# Antibody Fv variants against a glyoxalase-related protein

The target is a glyoxalase-related protein domain-containing protein from Enterobacterales.

Target sequence: MSHTENNDNLLCTRIEALKLTAVQDSIKQVITGFVVEGQLDITQLKLHAHLLRKKLQAEGTTLKTTHAQELVACKHGFRNWQAAIVGLKP

Starting Fv, numbered sequentially along each chain: VH: QVQLVQSGAEVKKPGASVKVSCKASGYTESIPLINWVRQAPGQGLEWMGWIDFIFGTTNYAQKVQGRVTMTADTSTSTAYMDLRSLRSDDTAVYYCARPLFRTAGGYGSVWGQGTTVTVSS VL: DIVMTQTPLSLSVTPGQPASISCKSSQSLVDNIGNTQLYWYLQKPGQPPQLLIYKASNRASGVPDRFSGSGSGTDFTLKISRVEAEDVGIYYCMQLLGKPYTFGQGTKVEIK

Predicted structure:
Amino acid sequence: MSHTENNDNLLCTRIEALKLTAVQDSIKQVITGFVVEGQLDITQLKLHAHLLRKKLQAEGTTLKTTHAQELVACKHGFRNWQAAIVGLKP
Amino acid sequence: QVQLVQSGAEVKKPGASVKVSCKASGYTESIPLINWVRQAPGQGLEWMGWIDFIFGTTNYAQKVQGRVTMTADTSTSTAYMDLRSLRSDDTAVYYCARPLFRTAGGYGSVWGQGTTVTVSS
Amino acid sequence: DIVMTQTPLSLSVTPGQPASISCKSSQSLVDNIGNTQLYWYLQKPGQPPQLLIYKASNRASGVPDRFSGSGSGTDFTLKISRVEAEDVGIYYCMQLLGKPYTFGQGTKVEIK
Repeated sequence: MSHTENNDNLLCTRIEALKLTAVQDSIKQVITGFVVEGQLDITQLKLHAHLLRKKLQAEGTTLKTTHAQELVACKHGFRNWQAAIVGLKP
Repeated sequence: QVQLVQSGAEVKKPGASVKVSCKASGYTESIPLINWVRQAPGQGLEWMGWIDFIFGTTNYAQKVQGRVTMTADTSTSTAYMDLRSLRSDDTAVYYCARPLFRTAGGYGSVWGQGTTVTVSS
Repeated sequence: DIVMTQTPLSLSVTPGQPASISCKSSQSLVDNIGNTQLYWYLQKPGQPPQLLIYKASNRASGVPDRFSGSGSGTDFTLKISRVEAEDVGIYYCMQLLGKPYTFGQGTKVEIK
């Protein structure tokens, strides 16, 4: 199973766990548009989480910061936000 | 189509300051970072730093540390680069850029048209 | 700082012939998740740079397939299988692994 397919499974599972299935297509569309410049780091994940929240808010969905952080972490193959923090420490 | 549009050419004396603007047009929510790169006449490219549009986090090349301030205004989608204590070797074309950017057809980059800054007596 | 060294600094090429440009980095450009942070740009006369190759070997959108990138670690190559008149300009490699981001010196490609 490729890295991308495995990450998509993690993202979909997290979307379900956060009870966000109704906006799953919007989340996936927005998240796949994010570009990492150079080396992935926690700063860029925080930026992407903010942008995800902003986009969903514009579509009428309020998304908690912690949930947005969980989703962008899962997109990159981390089980949760804490794992991303640990895995991306300098 | 996303474009970066920069302010016009500047002529300055040594010791002055210059502030270059970079406005993202056609840009809604996709570019959280802007890099600044300069190119002295007949020379190669030199990275100066970057700024994020959301939190204002900056990272400056050591060569310009202390003389440069980068800021961003999210309400106008405009980034600014302020270079102080100008010297003749600051004469260059200054670019704002996303070196890597996602497009509908894959990946590309976005560069402003460049702003010529001439520093002379 | 990561030093990027390009060779040659200048090429004069007969139209339709291949060209090859080398870029060497002073340290590995492989990041902590296995991506190679090496990029190739073309700066055509009077224009800003434009992306040709990202992450060592991937063509950017709209870039003709006569351009290819290869290499890993510290040694990288950009190849143009058949040089056309529109390919003239200065080619730069750039690393995005570590700050400050750095460029090679540039390789000027001309048609003879």

All structures and binding effects here are computed, not measured.

## Variant 1

When VH aspartate 52 to serine and VH leucine 100 to valine are applied, contact with the target should weaken sharply. In the parent, here the starting design, VH Asp52 rests against target Leu47 and VH Leu100 against target Val35. Shorter side chains may fail to reach these hydrophobic residues, but the variant has no reliable pose to confirm this. The parent stays.

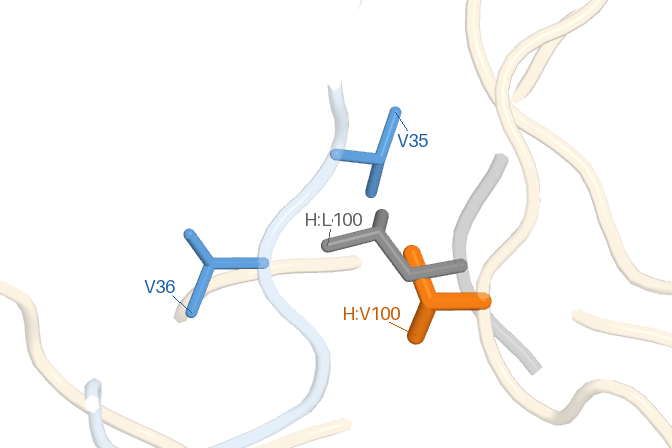
VH leucine 100 to valine near target Val35 and Val36, with the old side chain gray, the new one orange and target residues blue. Dashes in these pictures mark polar contacts in a single prediction; the text follows the consensus of the predictions, so the two can differ.

## Variant 2

With VH isoleucine 54 to serine, VH arginine 102 to methionine and VL isoleucine 33 to tyrosine, the binder's predicted hold is much weaker. In the parent, VH Ile54 meets target Leu47 and His50, VH Arg102 meets target Gly33 and Val35, and VL Ile33 meets target Leu40. The variant cannot be placed with confidence, and no single change can be blamed. All are dropped.

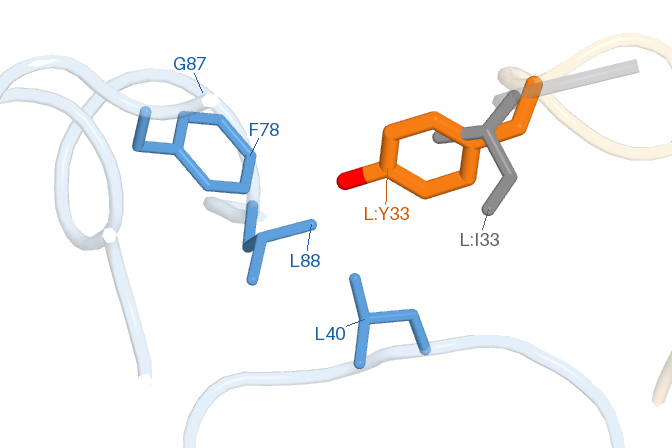
VL isoleucine 33 to tyrosine, overlaid on the parent's pose, near target Leu40, Phe78, Gly87 and Leu88.

## Variant 3

Once VH isoleucine 54 to valine and VL asparagine 32 to valine are made, the modelled interaction is roughly preserved. VH Val54, still branched and hydrophobic, keeps the packing against target Leu47 and His50. VL residue 32 only grazes the target in either form. The parent stays.

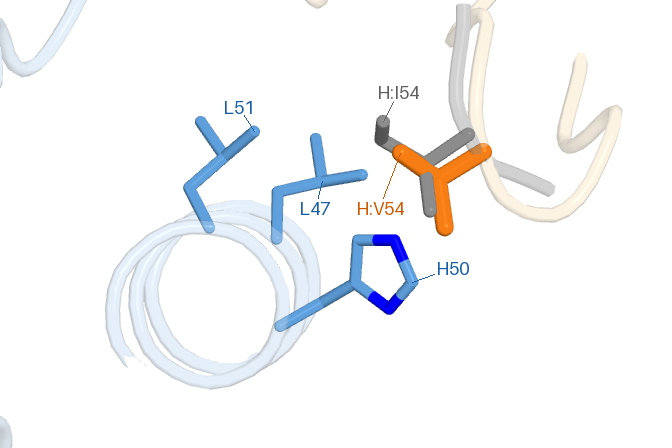
VH isoleucine 54 to valine beside target Leu47, His50 and Leu51.

## Variant 4

When VH glutamate 29 to aspartate and VL asparagine 32 to arginine are applied, contact should strengthen greatly. The shorter VH Asp29 gives up a salt bridge to target Lys55, and VL Arg32 only brushes target Gln39 and Leu88. Elsewhere, VH Trp50 and Thr57 settle against target Thr43. The changed residues' own contacts do not explain so large a gain. This variant becomes the parent.

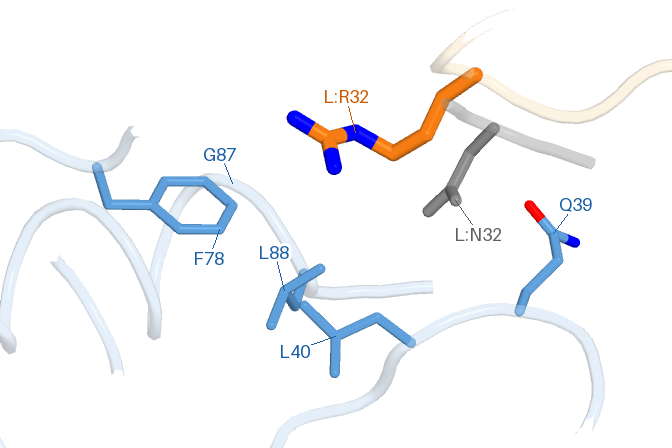
VL asparagine 32 to arginine near target Gln39, Leu40, Phe78, Gly87 and Leu88.

## Variant 5

In the variant with VH aspartate 52 to isoleucine and VH isoleucine 54 to leucine, the computed hold is weaker. Both new residues keep their target partners. However, packing on target Thr43 disappears, as does that of VH Arg102 on target Val35, despite new polar links to target Lys55 and Lys89. The altered shapes may shift how the Fv sits. Neither change is kept.

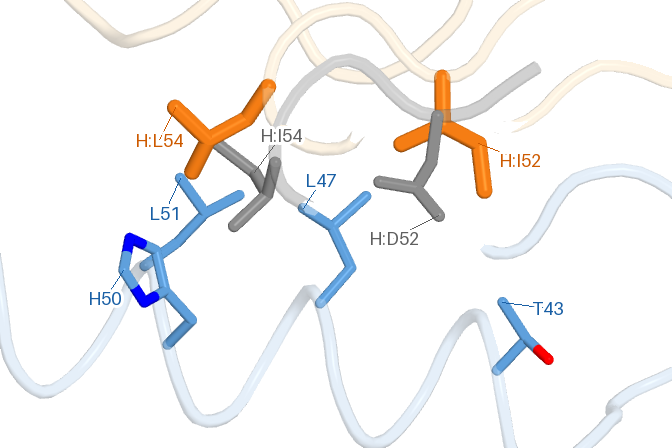
VH isoleucine 54 to leucine and VH aspartate 52 to isoleucine near target Thr43, Leu47, His50 and Leu51.

## Variant 6

Once VH leucine 33 to serine is made, the predicted interaction is strengthened. In the parent, this CDR-H1 leucine lies against target Gln44 and Leu47, whereas serine merely skims target Glu37. Elsewhere, VH Asp29 pairs with target Lys55, VH Ser30 hydrogen-bonds to target Lys54, and VH Tyr107 meets target Val35. Packing on target Thr43 and a salt bridge from VH Arg98 to target Glu37 are lost. Removing bulk may let the loops seat better overall. The change is carried forward.

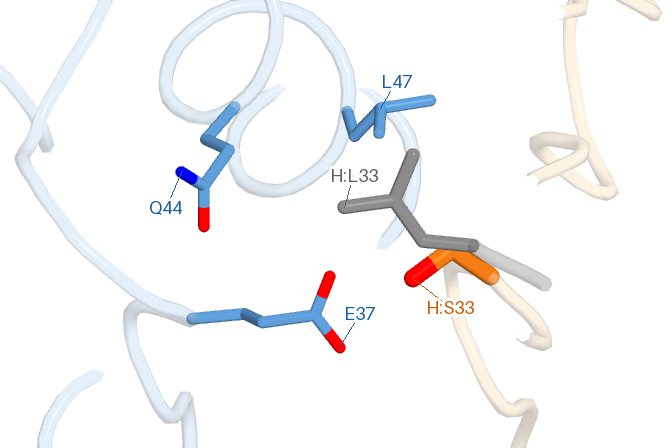
VH leucine 33 to serine near target Glu37, Gln44 and Leu47.

## Variant 7

When VL arginine 32 to asparagine is applied, contact should weaken. In the current parent, this CDR-L1 arginine hydrogen-bonds to the backbone of target Gly87, Leu88 and Lys89. Asparagine makes only glancing contact with target Gln39 and Leu40. This reversal isolates the arginine's value, which probably lies in its reach and its ability to donate hydrogen bonds to carbonyls. VL Arg32 stays.

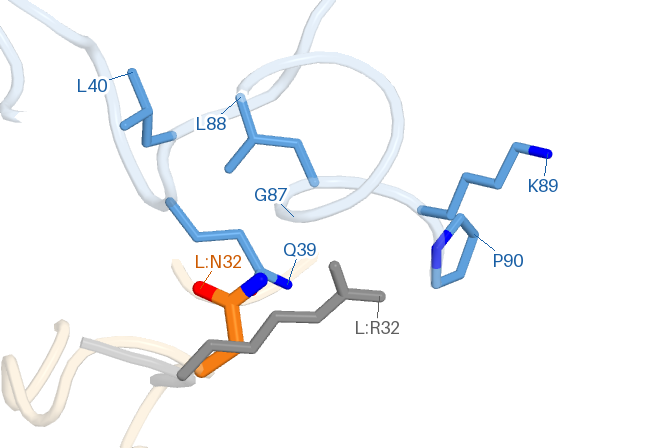
VL arginine 32 to asparagine near target Gln39, Leu40 and Gly87 through Pro90.

## Variant 8

In the VH phenylalanine 101 to leucine variant, the expected hold is about unchanged. Either side chain at this CDR-H3 position scarcely reaches target Val35. The salt bridge from VH Asp29 to target Lys55 and the packing of VH Arg102 on target Val35 both vanish, suggesting that neither is essential. The parent stays.

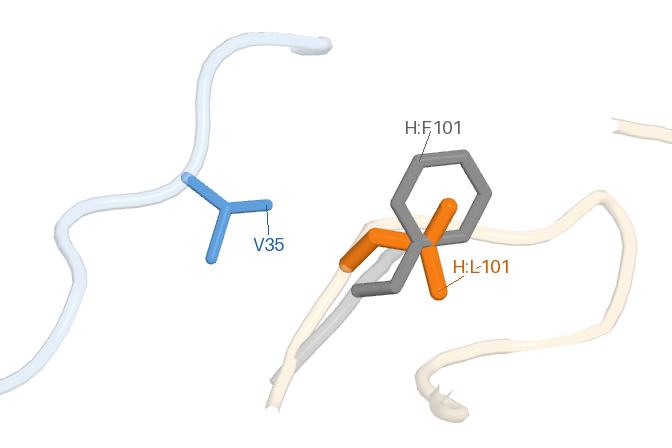
VH phenylalanine 101 to leucine beside target Val35.

## Variant 9

Once VH aspartate 29 to glutamine and VH aspartate 52 to leucine are made, the modelled interaction is badly undermined. Neutral VH Gln29 loses the salt bridge to target Lys55, while VH Leu52 still touches target Leu47. VL Ile33 gains contact with target Leu40, but VL Tyr101 loses its hydrogen bond to target Glu37. Since variant 8 tolerates losing the bridge, the change at VH 52 or the lost hydrogen bond seems a likelier cause. Both changes are dropped.

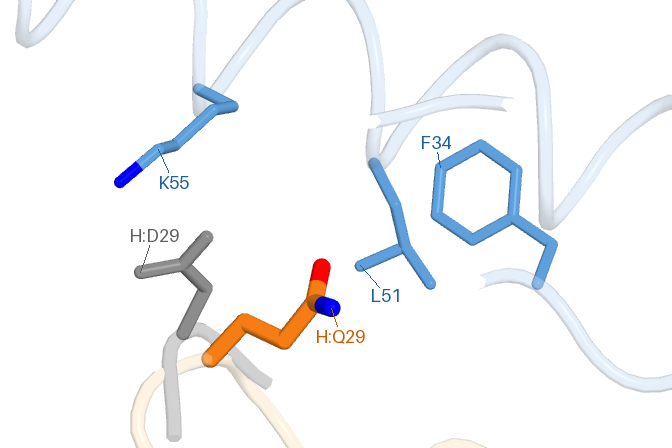
VH aspartate 29 to glutamine near target Phe34, Leu51 and Lys55.

## Variant 10

When VH phenylalanine 55 to glutamate, VH arginine 102 to glutamate and VL glutamine 37 to serine are applied, contact should weaken severely. In the parent, VH Phe55 covers target Lys46 and Leu47, VH Arg102 lies along target Gly33 and Val35, and VL Gln37 hydrogen-bonds to the backbone of target Gly38. Carboxylates plausibly suit such packing poorly, and serine may be too short, though no dependable pose emerges. The parent stays.

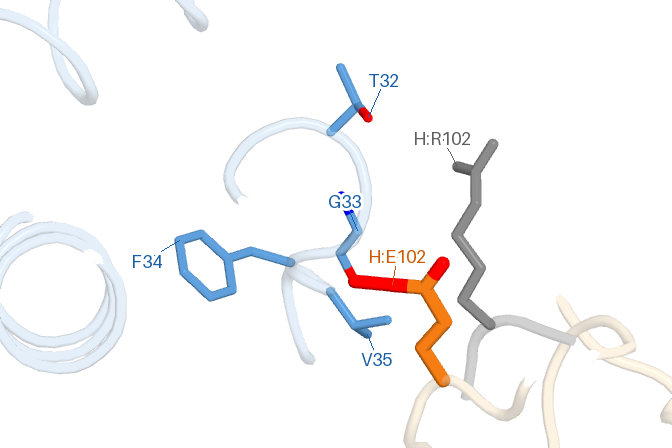
VH arginine 102 to glutamate near target Thr32 through Val35.

## Variant 11

In the VH aspartate 29 to tyrosine variant, the predicted hold is essentially unchanged. The position trades its salt bridge with target Lys55 for packing against target Phe34, while VL Leu96 slips off target Gly38. An aromatic contact can apparently stand in for a charged one here. The change is not kept.

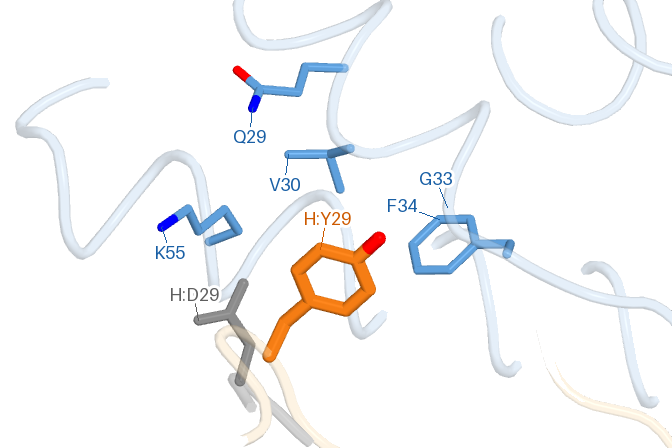
VH aspartate 29 to tyrosine near target Gly33, Phe34 and Lys55.

## Variant 12

Once VH aspartate 29 to glutamate, VH phenylalanine 101 to leucine and VL isoleucine 33 to phenylalanine are made, the computed interaction is strengthened. VL Ile33 has no consistent contact in the parent, but phenylalanine nestles against target Leu40, Phe78 and Leu88. Both changed VH residues touch the target only lightly.

VH Arg98 gains a salt bridge to target Glu37 and a hydrogen bond to the target Val35 backbone, and VH Trp50 meets target Leu47. Links to target Lys54 and Lys55 go, as does VH Arg102's packing on target Val35. Covering the hydrophobic patch may help, but that change is not isolated. All three pass into the new parent.

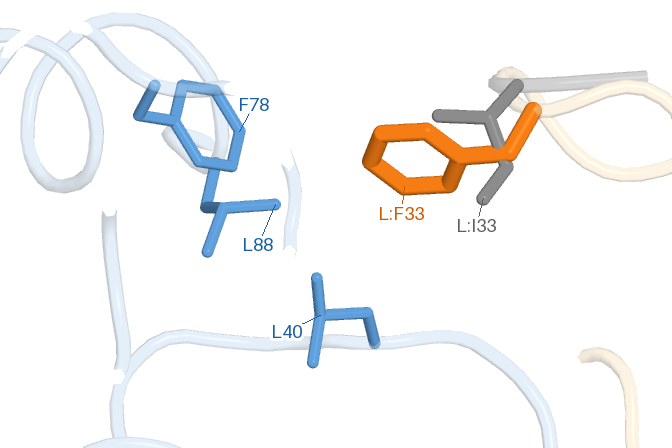
VL isoleucine 33 to phenylalanine near target Leu40, Phe78 and Leu88.

## Variant 13

When VH glutamate 29 to aspartate, VH tyrosine 107 to arginine and VL aspartate 31 to methionine are applied, contact should weaken greatly. VH Asp29 gains a salt bridge to target Lys54, and the other two positions keep their target partners, Val35 and Gln39. The losses lie elsewhere: VH Trp50 leaves target Leu47, and VH Arg98 and VL Arg32 lose hydrogen bonds to the target backbone at Val35 and Gly87. A replacement may thus keep its own contact yet unsettle others. The parent stays.

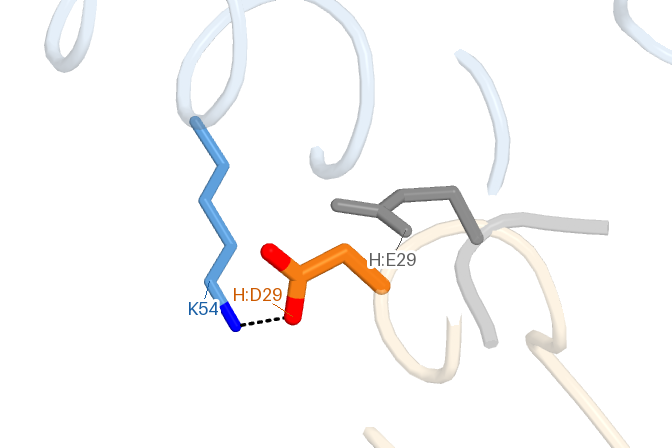
VH glutamate 29 to aspartate beside target Lys54.

## Variant 14

In the VL phenylalanine 33 to leucine variant, the expected hold is about the same. Leucine keeps target Leu40 but no longer reaches target Phe78 or Leu88. Covering the whole patch therefore seems optional, a reason not to credit the ring alone for variant 12. VL Phe33 stays.

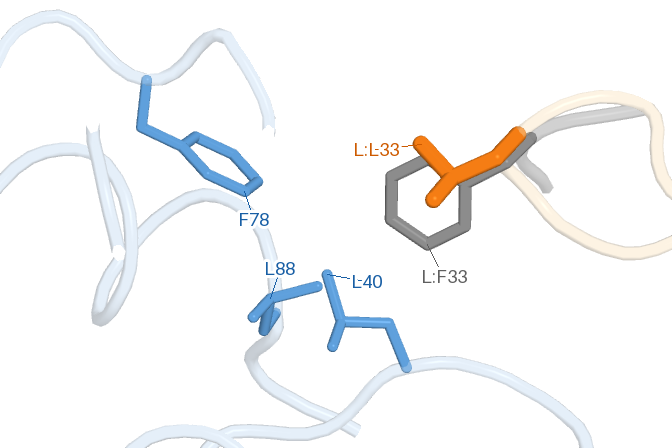
VL phenylalanine 33 to leucine near target Leu40, Phe78 and Leu88.

## Variant 15

Once VH asparagine 35 to arginine and VL glutamine 37 to threonine are made, the predicted interaction is severely undermined. VH Arg35 turns a hydrogen bond with target Glu37 into a salt bridge, but VH Trp50 loses target Glu37 and Leu47, and VH Ile54 loses target Leu51. Arginine may crowd an already well-surrounded carboxylate. The shorter VL Thr37 still touches target Gly38 but forfeits the backbone hydrogen bond. Neither change is kept.

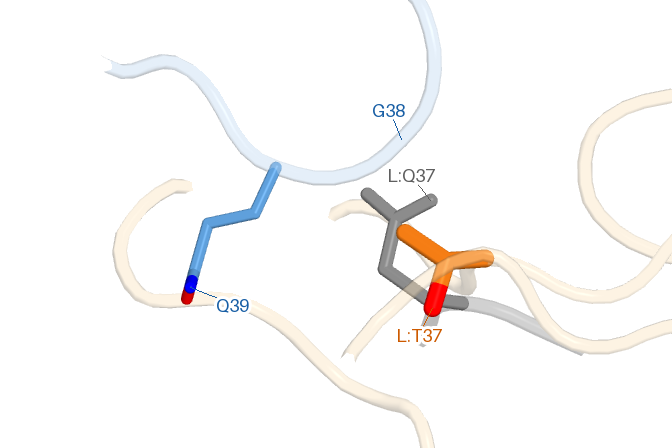
VL glutamine 37 to threonine near target Gly38 and Gln39.

## What this target wants from a binder

The best design is variant 12, which has a confidently modelled interface and is predicted to bind far better than the start. It differs from the start by VH Ser33, VH Leu101, VL Arg32 and VL Phe33.

Final Fv: VH: QVQLVQSGAEVKKPGASVKVSCKASGYTESIPSINWVRQAPGQGLEWMGWIDFIFGTTNYAQKVQGRVTMTADTSTSTAYMDLRSLRSDDTAVYYCARPLLRTAGGYGSVWGQGTTVTVSS VL: DIVMTQTPLSLSVTPGQPASISCKSSQSLVDRFGNTQLYWYLQKPGQPPQLLIYKASNRASGVPDRFSGSGSGTDFTLKISRVEAEDVGIYYCMQLLGKPYTFGQGTKVEIK

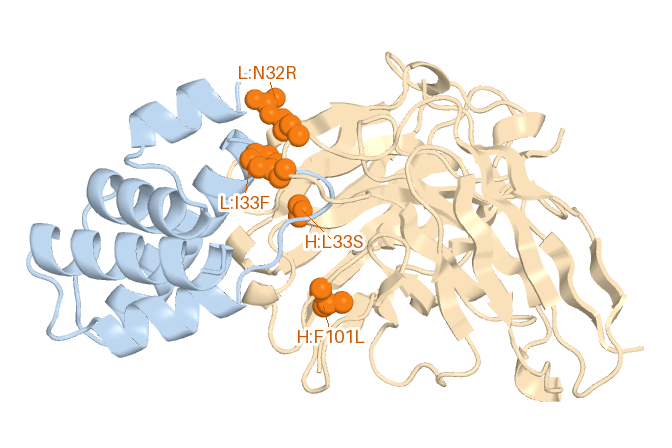
The final complex, with the target pale blue, the binder pale orange and side chains that differ from the start as orange spheres.

The predictions favor a polar network around the target loop from Val35 to Leu40. VH Asn35, Trp50 and Arg98, with VL Tyr101, supply hydrogen bonds and positive charge to target Glu37. VL Gln37 reaches the target Gly38 backbone, and VL Asp31 sits against target Gln39.

They also favor hydrophobic packing around this network: VH Leu100 and Tyr107 on target Val35, VH Pro32, Ile54 and Phe55 on the target helix around Leu47, and phenylalanine or leucine at VL 33 on target Leu40. Single changes most clearly support a small serine at VH 33 and a long hydrogen-bond donor, arginine, at VL 32. VH 29 and 101 are more permissive.

The predictions disfavor variants that replace VH Asp52, put acids at VH 55 and 102, or enlarge VH 35 while shortening VL 37, although these warnings all come from combined changes. A new salt bridge does not ensure a predicted gain when surrounding contacts are lost.